# Side-chain swaps in a nanobody against a phosphoesterase

The target was a phosphoesterase: MIRILCLGDNHIPYRAKNTPKQIVNHLATLTKTELFDYTLFTGDLIMCPELIVLLKSKTKKKRFFSVLGNMDYHYGNRDSPIYHQLNLVFNTSDKIFIGLTHGSQIRPRGDHVQLEKFAIEKKINVIVSGHTHKEEVFLTKNGTLLINPGSATGAWSFVASGIPSFILLSINESNKEIHINLFQVQKNSRELMTLNFDFTFRNSKIL

The starting nanobody, numbered sequentially along its chain, was: DVQLQASGGGSVQAGGSLRLSCVASQNLDSFYLMGWYRQVPGSQRERVALIANDATHLAGSVEGRFTISRDNAKNSIYLQMNNLKPEDSAVYYCRAFDGGDYWGQGTQVTVSS

Predicted starting complex, target first:
Amino acid sequence: MIRILCLGDNHIPYRAKNTPKQIVNHLATLTKTELFDYTLFTGDLIMCPELIVLLKSKTKKKRFFSVLGNMDYHYGNRDSPIYHQLNLVFNTSDKIFIGLTHGSQIRPRGDHVQLEKFAIEKKINVIVSGHTHKEEVFLTKNGTLLINPGSATGAWSFVASGIPSFILLSINESNKEIHINLFQVQKNSRELMTLNFDFTFRNSKIL
Amino acid sequence: DVQLQASGGGSVQAGGSLRLSCVASQNLDSFYLMGWYRQVPGSQRERVALIANDATHLAGSVEGRFTISRDNAKNSIYLQMNNLKPEDSAVYYCRAFDGGDYWGQGTQVTVSS
């Protein structure tokens, strides 16, 4: 089982003070016995080295990847690439390709057709994007998986959900199952709400 | 209630070294992040160094001169400060974060020209 943390759009300190305790505590729970195989950070952290050090401590060595968000650029942080790709291999030798982008180039924001077009141009099966602050799991008719972890702080944007959230993407190398856990903060609970999505990979498509 | 005890401050000449220690009243595994911050009178506290398990971060102004480490058996983190400069003079605070935000009382570092 390959475990991939997807998280971003924290906007600390200018739109949110801290990452919620419920999220930080749940990251500890998810890594109690094993670190994440990868972390894909969608960008727009802004200025919070505390979070980056925490996320790196929960991820296998040299497997934390971040992309540049539009507000990162605005505040002069240009150290991350604009795109990153994971190429994973099943036990059958079939490959699945996962792209990471902030998604600020997608017009209108979060548009599924434009996200799928980007994924087809990059020849990827899964696109992990942010920018909208609206957590989402969507499978296109052509078998492209569009995922957005939302904002880990619930930071504002024009289409934001306002719900602090993140995603765990799990890929079973043996049977080609794909599991997504979308975690959302609940206002009156220490526990997160979890939405579960299950897919399979076949013939270079997600079903 | 979490207590953090910072020590190891003092006066040194420029180019000297000091080692700061922070002892926690709880097992370090109770905290997902610890670090060192410093403050000059009239200024905000600034981040110096962070540690979470094996992951570390150093402020650009101290990178290459300072090292942060932890010893879980002693419930302690350390800041090794080498090649000290007058601009490193400040009160140094340790911090721990478990969802709450805990600060030590601080230890003074003074670097003479």
């Amino acid at each position: 089982m390959i475990r991939i943390l997807c998280l971003g759009d924290n906007h600390i300190p200018y739109r949110a003070k801290n990452t919620p305790k419920q999220i930080v505590n749940h990251l500890a729970t998810l890594t109690k016995t094993e670190l994440f195989d990868y972390t894909l950070f969608t960008g727009d952290l802004i200025m919070c080295p505390e979070l980056i050090v925490l996320l790196k401590s929960k991820t296998k060595k040299k497997r934390f990847f971040s992309v540049l968000g539009n507000m990162d650029y605005h505040y002069g942080n240009r150290d991350s690439p604009i795109y990153h790709q994971l190429n994973l291999v099943f036990n059958t030798s079939d490959k699945i390709f996962i792209g990471l982008t902030h998604g600020s180039q997608i017009r209108p924001r979060g548009d599924h057709v434009q996200l799928e077009k980007f994924a087809i141009e990059k020849k990827i099966n899964v696109i992990v994007s942010g920018h909208t602050h609206k957590e989402e799991v969507f499978l296109t008719k052509n078998g492209t998986l569009l995922i957005n972890p939302g904002s880990a702080t619930g930071a504002w944007s024009f289409v934001a959900s306002g719900i602090p959230s993140f995603i765990l993407l799990s890929i079973n190398e043996s049977n080609k199952e794909i599991h997504i856990n979308l975690f959302q903060v609940q206002k009156n609970s220490r526990e997160l709400m979890t939405l579960n999505f299950d897919f399979t990979f076949r013939n270079s498509k997600i079903l | 209630d979490v207590q953090l005890q910072a020590s190891g401050g003092g006066s040194v000449q420029a180019g000297g070294s000091l080692r700061l220690s922070c002892v926690a009243s709880q097992n370090l595994d109770s905290f997902y992040l610890m670090g060192w911050y410093r403050q000059v009178p009239g200024s905000q506290r600034e981040r110096v160094a962070l540690i979470a398990n094996d992951a570390t971060h150093l402020a650009g102004s101290v990178e290459g001169r300072f090292t942060i480490s932890r010893d879980n058996a002693k419930n302690s983190i350390y800041l090794q400060m080498n090649n000290l400069k007058p601009e490193d003079s400040a009160v140094y605070y340790c911090r721990a974060f478990d969802g709450g935000d805990y600060w030590g009382q601080g230890t003074q570092v003074t670097v003479s020209s």

All structures and effects on binding below are computed estimates, presumably reasonable but never measured.

## L33M and I51V

The first mutant combined L33M in CDR1 with I51V in CDR2. Binder L33 had rested against target E50 and V53, while I51 had only grazed that valine. Modelling suggested that the pair greatly hindered recognition compared with the starting design, which remained the current lead. No reliable binding arrangement emerged, and the effects of the two swaps could not be separated.

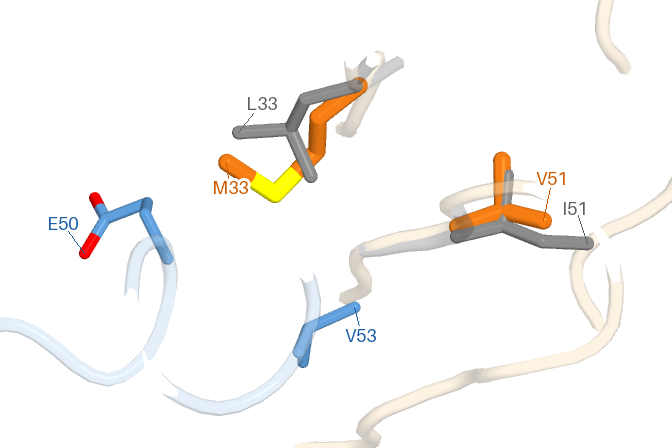
L33M and I51V near target E50 and V53, with old side chains in gray, new ones in orange and target residues in blue. Each close-up shows one of several predicted models, with close polar atoms joined by dashes; a bond that most other predictions lack is treated as absent in the text.

## A52S

A52S added a hydroxyl to a small CDR2 side chain that lay against target V53. With this swap applied, predicted binding was sharply reduced. The mutant could not be placed on the target with any certainty, but a polar group may have been costly to bury against valine, whose side chain offers no hydrogen bond.

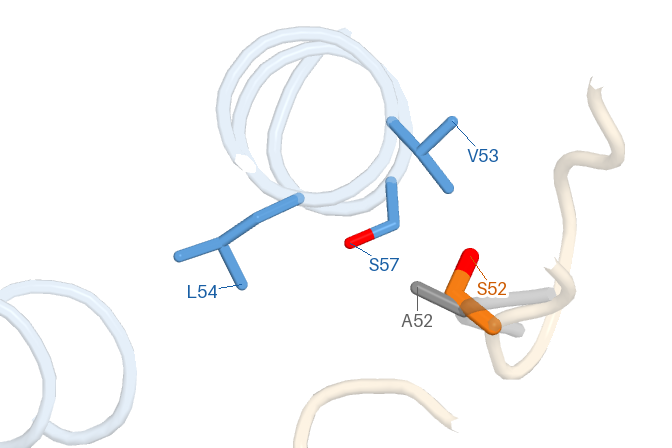
A52S with target V53, L54 and S57.

## T56D

T56D put a negative charge in CDR2, where threonine had just brushed target V53. Checked in silico, it looked like a major downgrade. Its position on the target was left uncertain, and so faint an original contact did not explain the result.

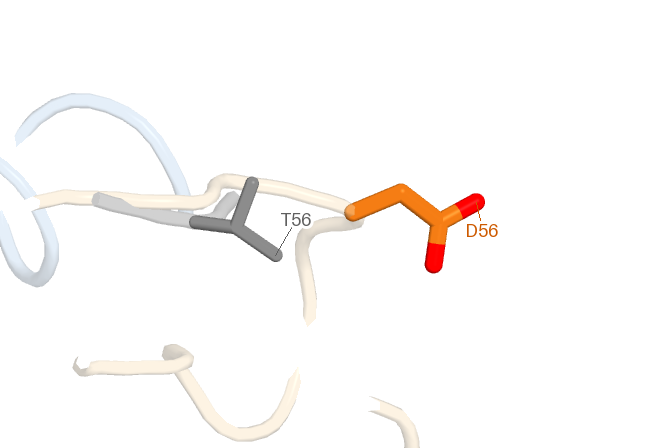
T56D laid onto the earlier design's pose, with no target residue close enough to be drawn.

## T56L

T56L replaced the same threonine, at the margin of target V53, with a hydrophobic side chain. Predicted binding went far down, and no dependable complex emerged. Since charged and nonpolar replacements fared alike, threonine's branched shape or hydroxyl may have supported the conformation of CDR2.

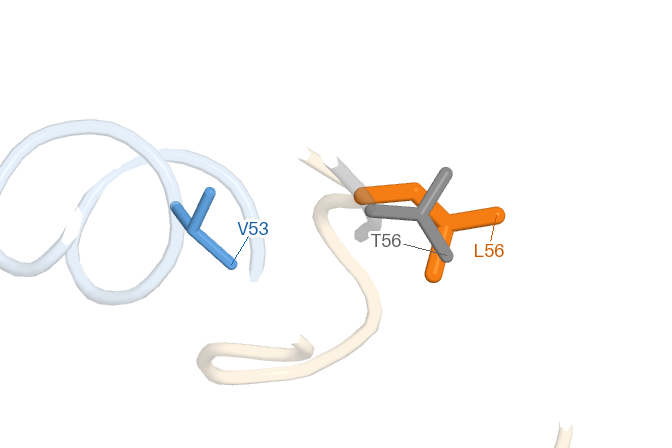
T56L laid onto the earlier design's pose, beside target V53.

## N53D and F97Y

This mutant paired N53D in CDR2 with F97Y in CDR3. Binder N53 had skimmed target S57, and F97 had lacked a consistent partner. With both swaps in place, the target was predicted to be engaged far better than by the current lead, and both were carried forward.

Binder D53 still only skimmed target S57, but Y97 settled against target V24. Nearby, binder Y32 gained contact with target N25 and A28, including a hydrogen bond to N25. A closer fit of the two aromatic rings against this helix probably helped, although neither swap could be credited alone.

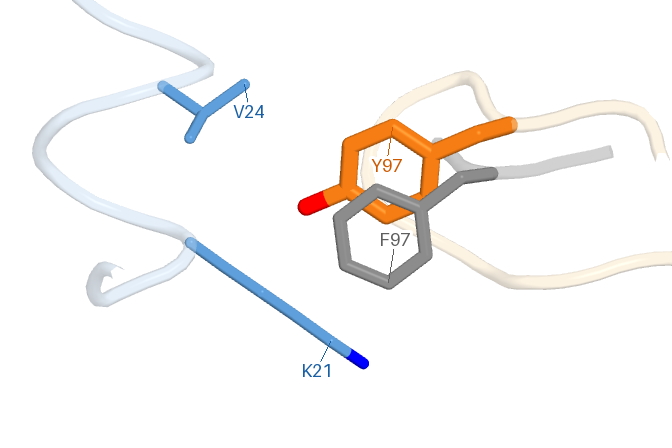
F97Y with target K21 and V24.

## G99T

G99T introduced a branched side chain at a CDR3 glycine that had lightly touched target K21 and N25. The model suggested that this severely hindered recognition.

T99 met target N25, while binder Y32 lost its contacts with target V24 and N25, hydrogen bond included. Binder F31 now reached target L35 and S57, and binder D98 formed a salt bridge with target K58. Threonine apparently shifted the interface, and the new contacts did not make up for the old.

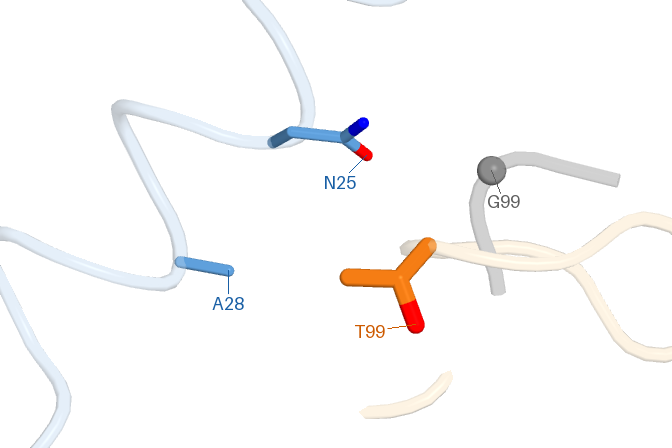
G99T with target N25 and A28.

## H57M and G99Q

H57M replaced a CDR2 ring lying against target P49 and V53, while G99Q enlarged the glycine bordering target K21 and N25. With both applied, binding was expected to be greatly reduced. No trustworthy arrangement was found. Losing either the ring's fit or glycine's backbone freedom could have been responsible.

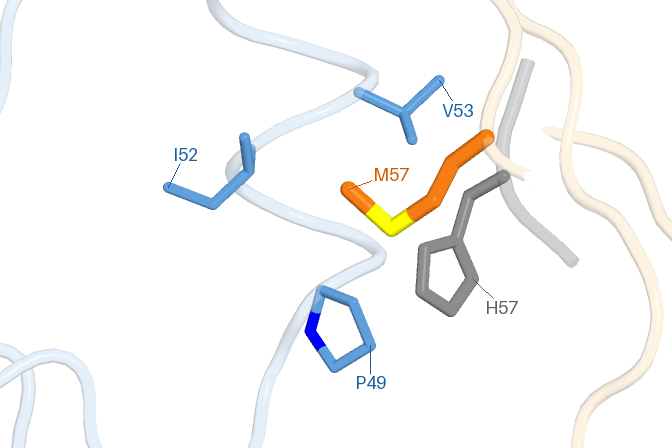
H57M with target P49, I52 and V53.

## L50M and Y97N

L50M altered the CDR2 leucine covering target P49, E50 and V53, and Y97N removed the aromatic ring next to target V24. In silico, the pair looked like a substantial downgrade. The mutant's placement was unresolved. Both swaps plausibly disturbed nonpolar packing, but their shares of the loss were unknown.

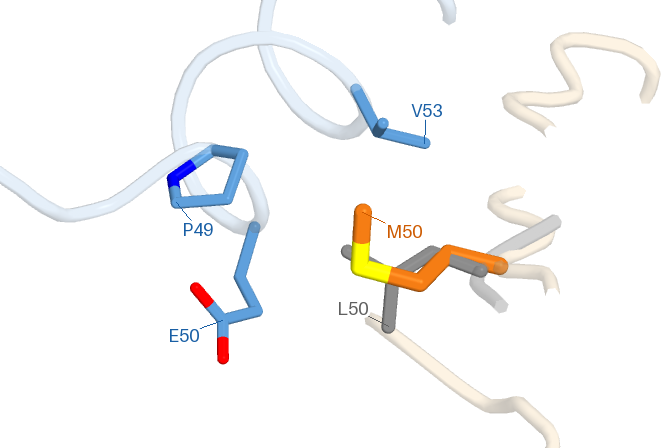
L50M with target P49, E50 and V53.

## Y32V

Y32V shortened the CDR1 side chain that spanned target V24, N25 and A28 and hydrogen-bonded to N25. Computed binding dropped steeply.

V32 kept no regular contact with the target. Binder H57 also lost target V53, while binder F31 met target L35 and S57. Valine, though hydrophobic, was probably too short to reach the helix, allowing the nanobody to settle differently.

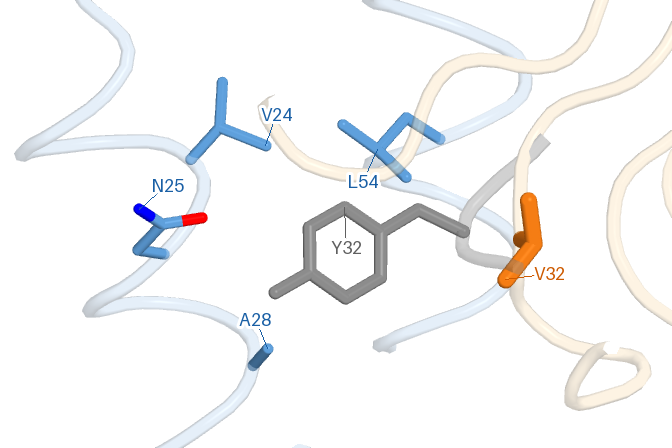
Y32V with target V24, N25, A28 and L54.

## R95F

R95F exchanged a positive CDR3 side chain for an aromatic one. The arginine had formed a salt bridge with target E50 in the starting design, but only grazed it in the current lead. With phenylalanine in place, the target was predicted to be engaged far worse. No clear binding geometry emerged. Arginine may have helped to balance the glutamate's charge or to support CDR3.

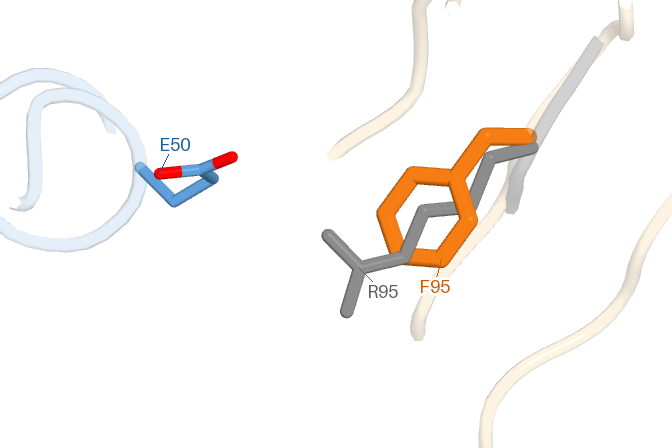
R95F laid onto the earlier design's pose, beside target E50.

## H57D

H57D placed a short acidic side chain where the CDR2 histidine had leaned on target P49 and V53. Modelling indicated that it strongly hindered recognition.

D57 retained target V53 but lost P49, and the binder's framework residue R47 lost both its packing and its salt bridge with target E50. Aspartate probably covered the proline less well than a ring, and its charge may have disturbed the nearby ion pair.

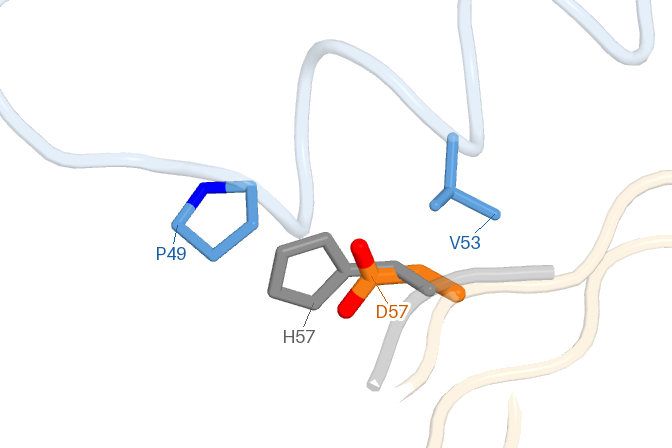
H57D with target P49 and V53.

## Y97F and D98Q

In CDR3, Y97F removed the hydroxyl from the ring touching target V24, and D98Q neutralized a residue at the fringe of target N25. With these swaps applied, modelled binding was much reduced.

F97 made only glancing contact with target E50, and Q98 had no stable partner. Binder Y32 lost target A28 and N25, along with its hydrogen bond. The pair seemed to undo the fit gained earlier, though this mutant could not show which swap mattered.

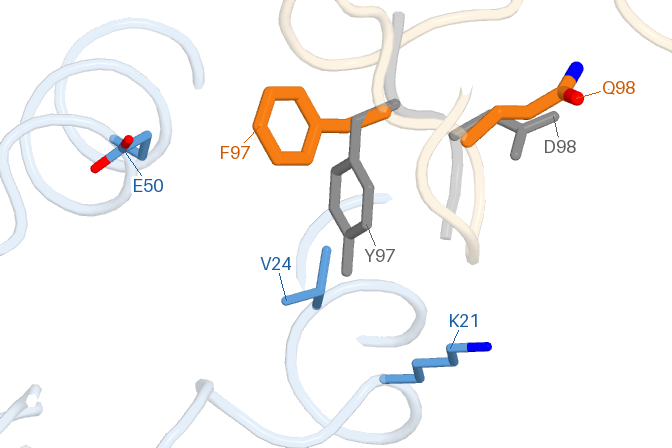
Y97F and D98Q with target K21, V24 and E50.

## L50D and G99Q

L50D put a charge where binder leucine had contacted target P49, E50 and V53, and G99Q replaced the glycine near target K21 and N25. Checked computationally, this looked like a severe downgrade. The complex was too uncertain to interpret. A carboxylate would be expected to repel target E50 and suit its nonpolar neighbours poorly, but G99Q may also have contributed.

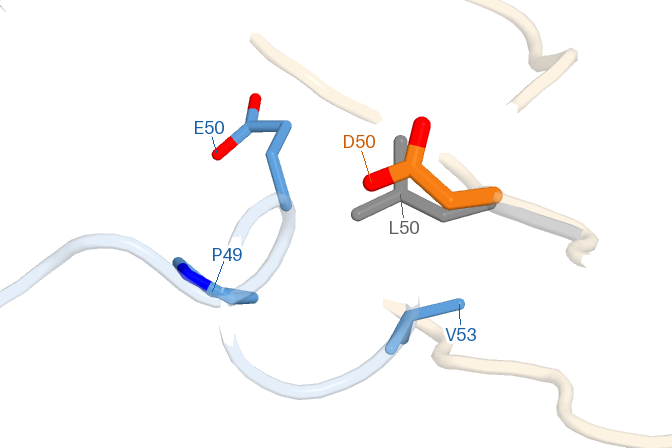
L50D laid onto the earlier design's pose, with target P49, E50 and V53.

## L50S

L50S alone substituted a small polar residue for the leucine facing target P49, E50 and V53. Predicted binding fell a long way, leaving no credible placement. Serine presumably could not cover the nonpolar surface. A preference for leucine's size and shape also fitted both double mutants at this position.

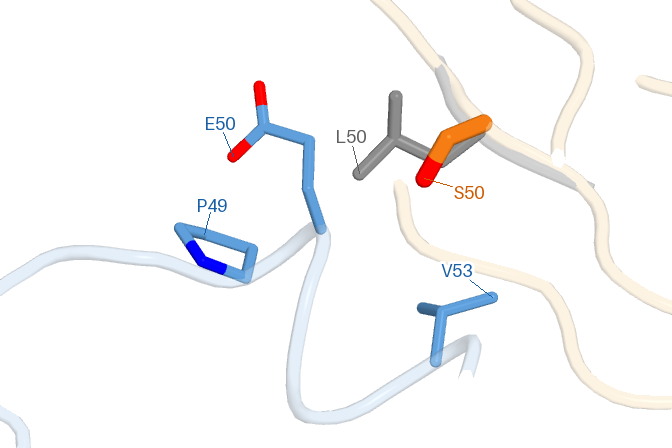
L50S laid onto the earlier design's pose, with target P49, E50 and V53.

## Y32Q

Y32Q put a flexible amide in place of the tyrosine that touched target V24, N25 and A28. With this swap, the target was predicted to be engaged worse than by the current lead.

Q32 kept target V24 but lost A28 and N25, including the hydrogen bond. Glutamine's longer reach may explain why it cost less than valine, although neither reproduced tyrosine's combination of a broad ring and a polar tip.

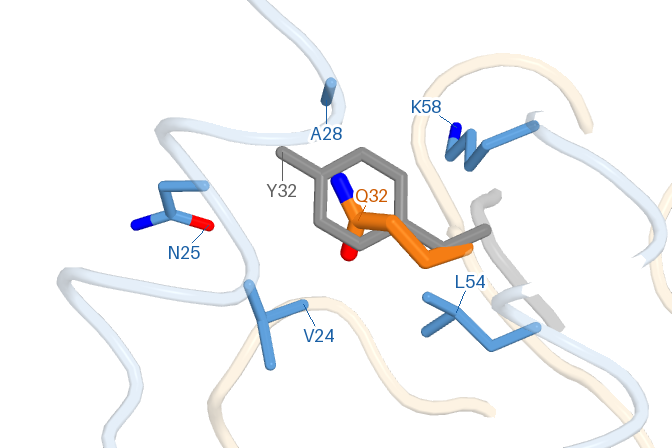
Y32Q with target V24, N25, A28, L54 and K58.

## G100D

G100D added a carboxylate at a CDR3 glycine that had scarcely reached target K21. The model suggested that it enhanced recognition, and the mutant became the current lead.

D100 formed a salt bridge with target K21, and binder Y97 gained contact with target L54. Unlike the aspartates tried at binder positions 56 and 57, this one found a positive partner on the target, which probably accounted for the benefit.

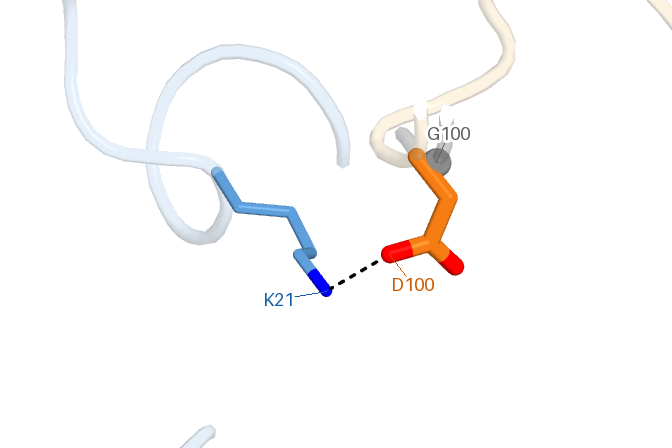
G100D with target K21.

## Y97F

Y97F was next made alone, in a current lead whose Y97 rested against target L54. With the swap applied, predicted binding was roughly maintained, and the current lead kept its tyrosine.

F97 contacted both V24 and L54 of the target, suggesting that the ring sufficed without its hydroxyl. The earlier loss with Y97F and D98Q might therefore have come from D98Q, but that mutant had also lacked D100, so the comparison was not decisive.

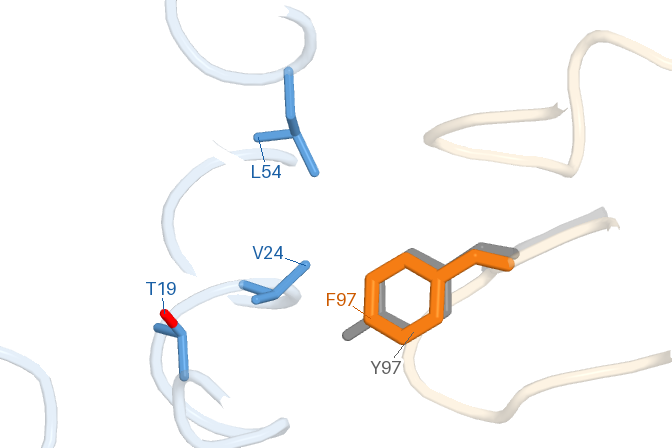
Y97F with target T19, V24 and L54.

## A55V

A55V enlarged a CDR2 alanine that sat against target K56 and S57. Checked in silico, it looked like an upgrade, and it was carried forward.

V55 preserved both contacts and added target V53, which alanine had touched in the starting design but no longer did. The extra methyl groups probably filled space along the helix without burying a polar group.

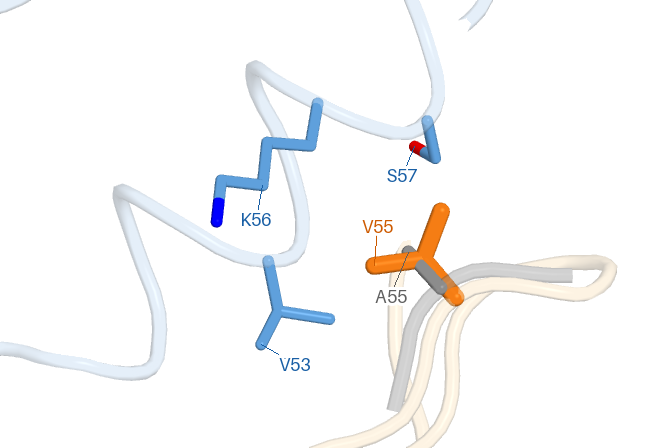
A55V with target V53, K56 and S57.

## The design with N53D, A55V, F97Y and G100D

The best design overall carried these four swaps. It was predicted to bind far better than the starting nanobody, and its interface was modelled with confidence.

Its sequence was: DVQLQASGGGSVQAGGSLRLSCVASQNLDSFYLMGWYRQVPGSQRERVALIADDVTHLAGSVEGRFTISRDNAKNSIYLQMNNLKPEDSAVYYCRAYDGDDYWGQGTQVTVSS

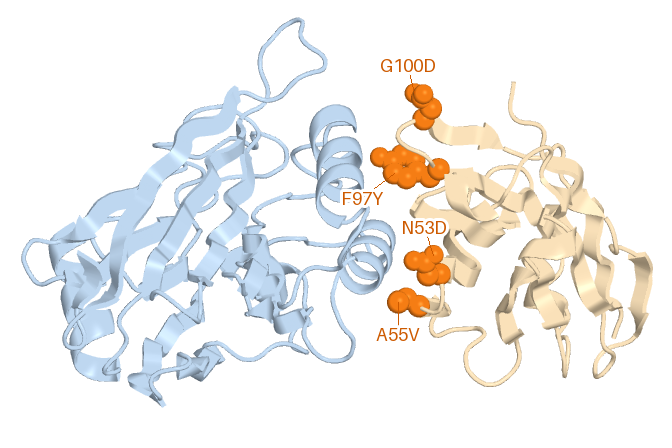
The whole final complex, with the target in pale blue, the binder in pale orange and side chains that differ from the start as orange spheres.

## What the predictions favored

The predictions favored close, largely nonpolar coverage of the target helix bearing P49, E50 and V53. Binder L33, L50, A52, V55 and H57 supplied it. Single swaps supported leucine over serine at 50, alanine over serine at 52, valine over alanine at 55 and histidine over aspartate at 57.

Target V24, N25, A28 and L54 were best served by aromatic rings. Binder position 32 favored tyrosine, which combined packing with a hydrogen bond to target N25. Position 97 accepted tyrosine or phenylalanine, at least with D100 present.

Complementary polar groups completed the modelled interface. Binder R47 formed a salt bridge with target E50, to which binder Y37 also hydrogen-bonded. Binder D100 paired with target K21, and binder D54 with target K61. Of these binder positions, only 100 was tested directly.

The predictions disfavored small polar replacements facing target P49 and V53, shorter side chains at binder position 32, and the tested replacements of binder T56, R95 and G99. Those three had made little contact when they were swapped, so a faint contact was no assurance that a position was free to change.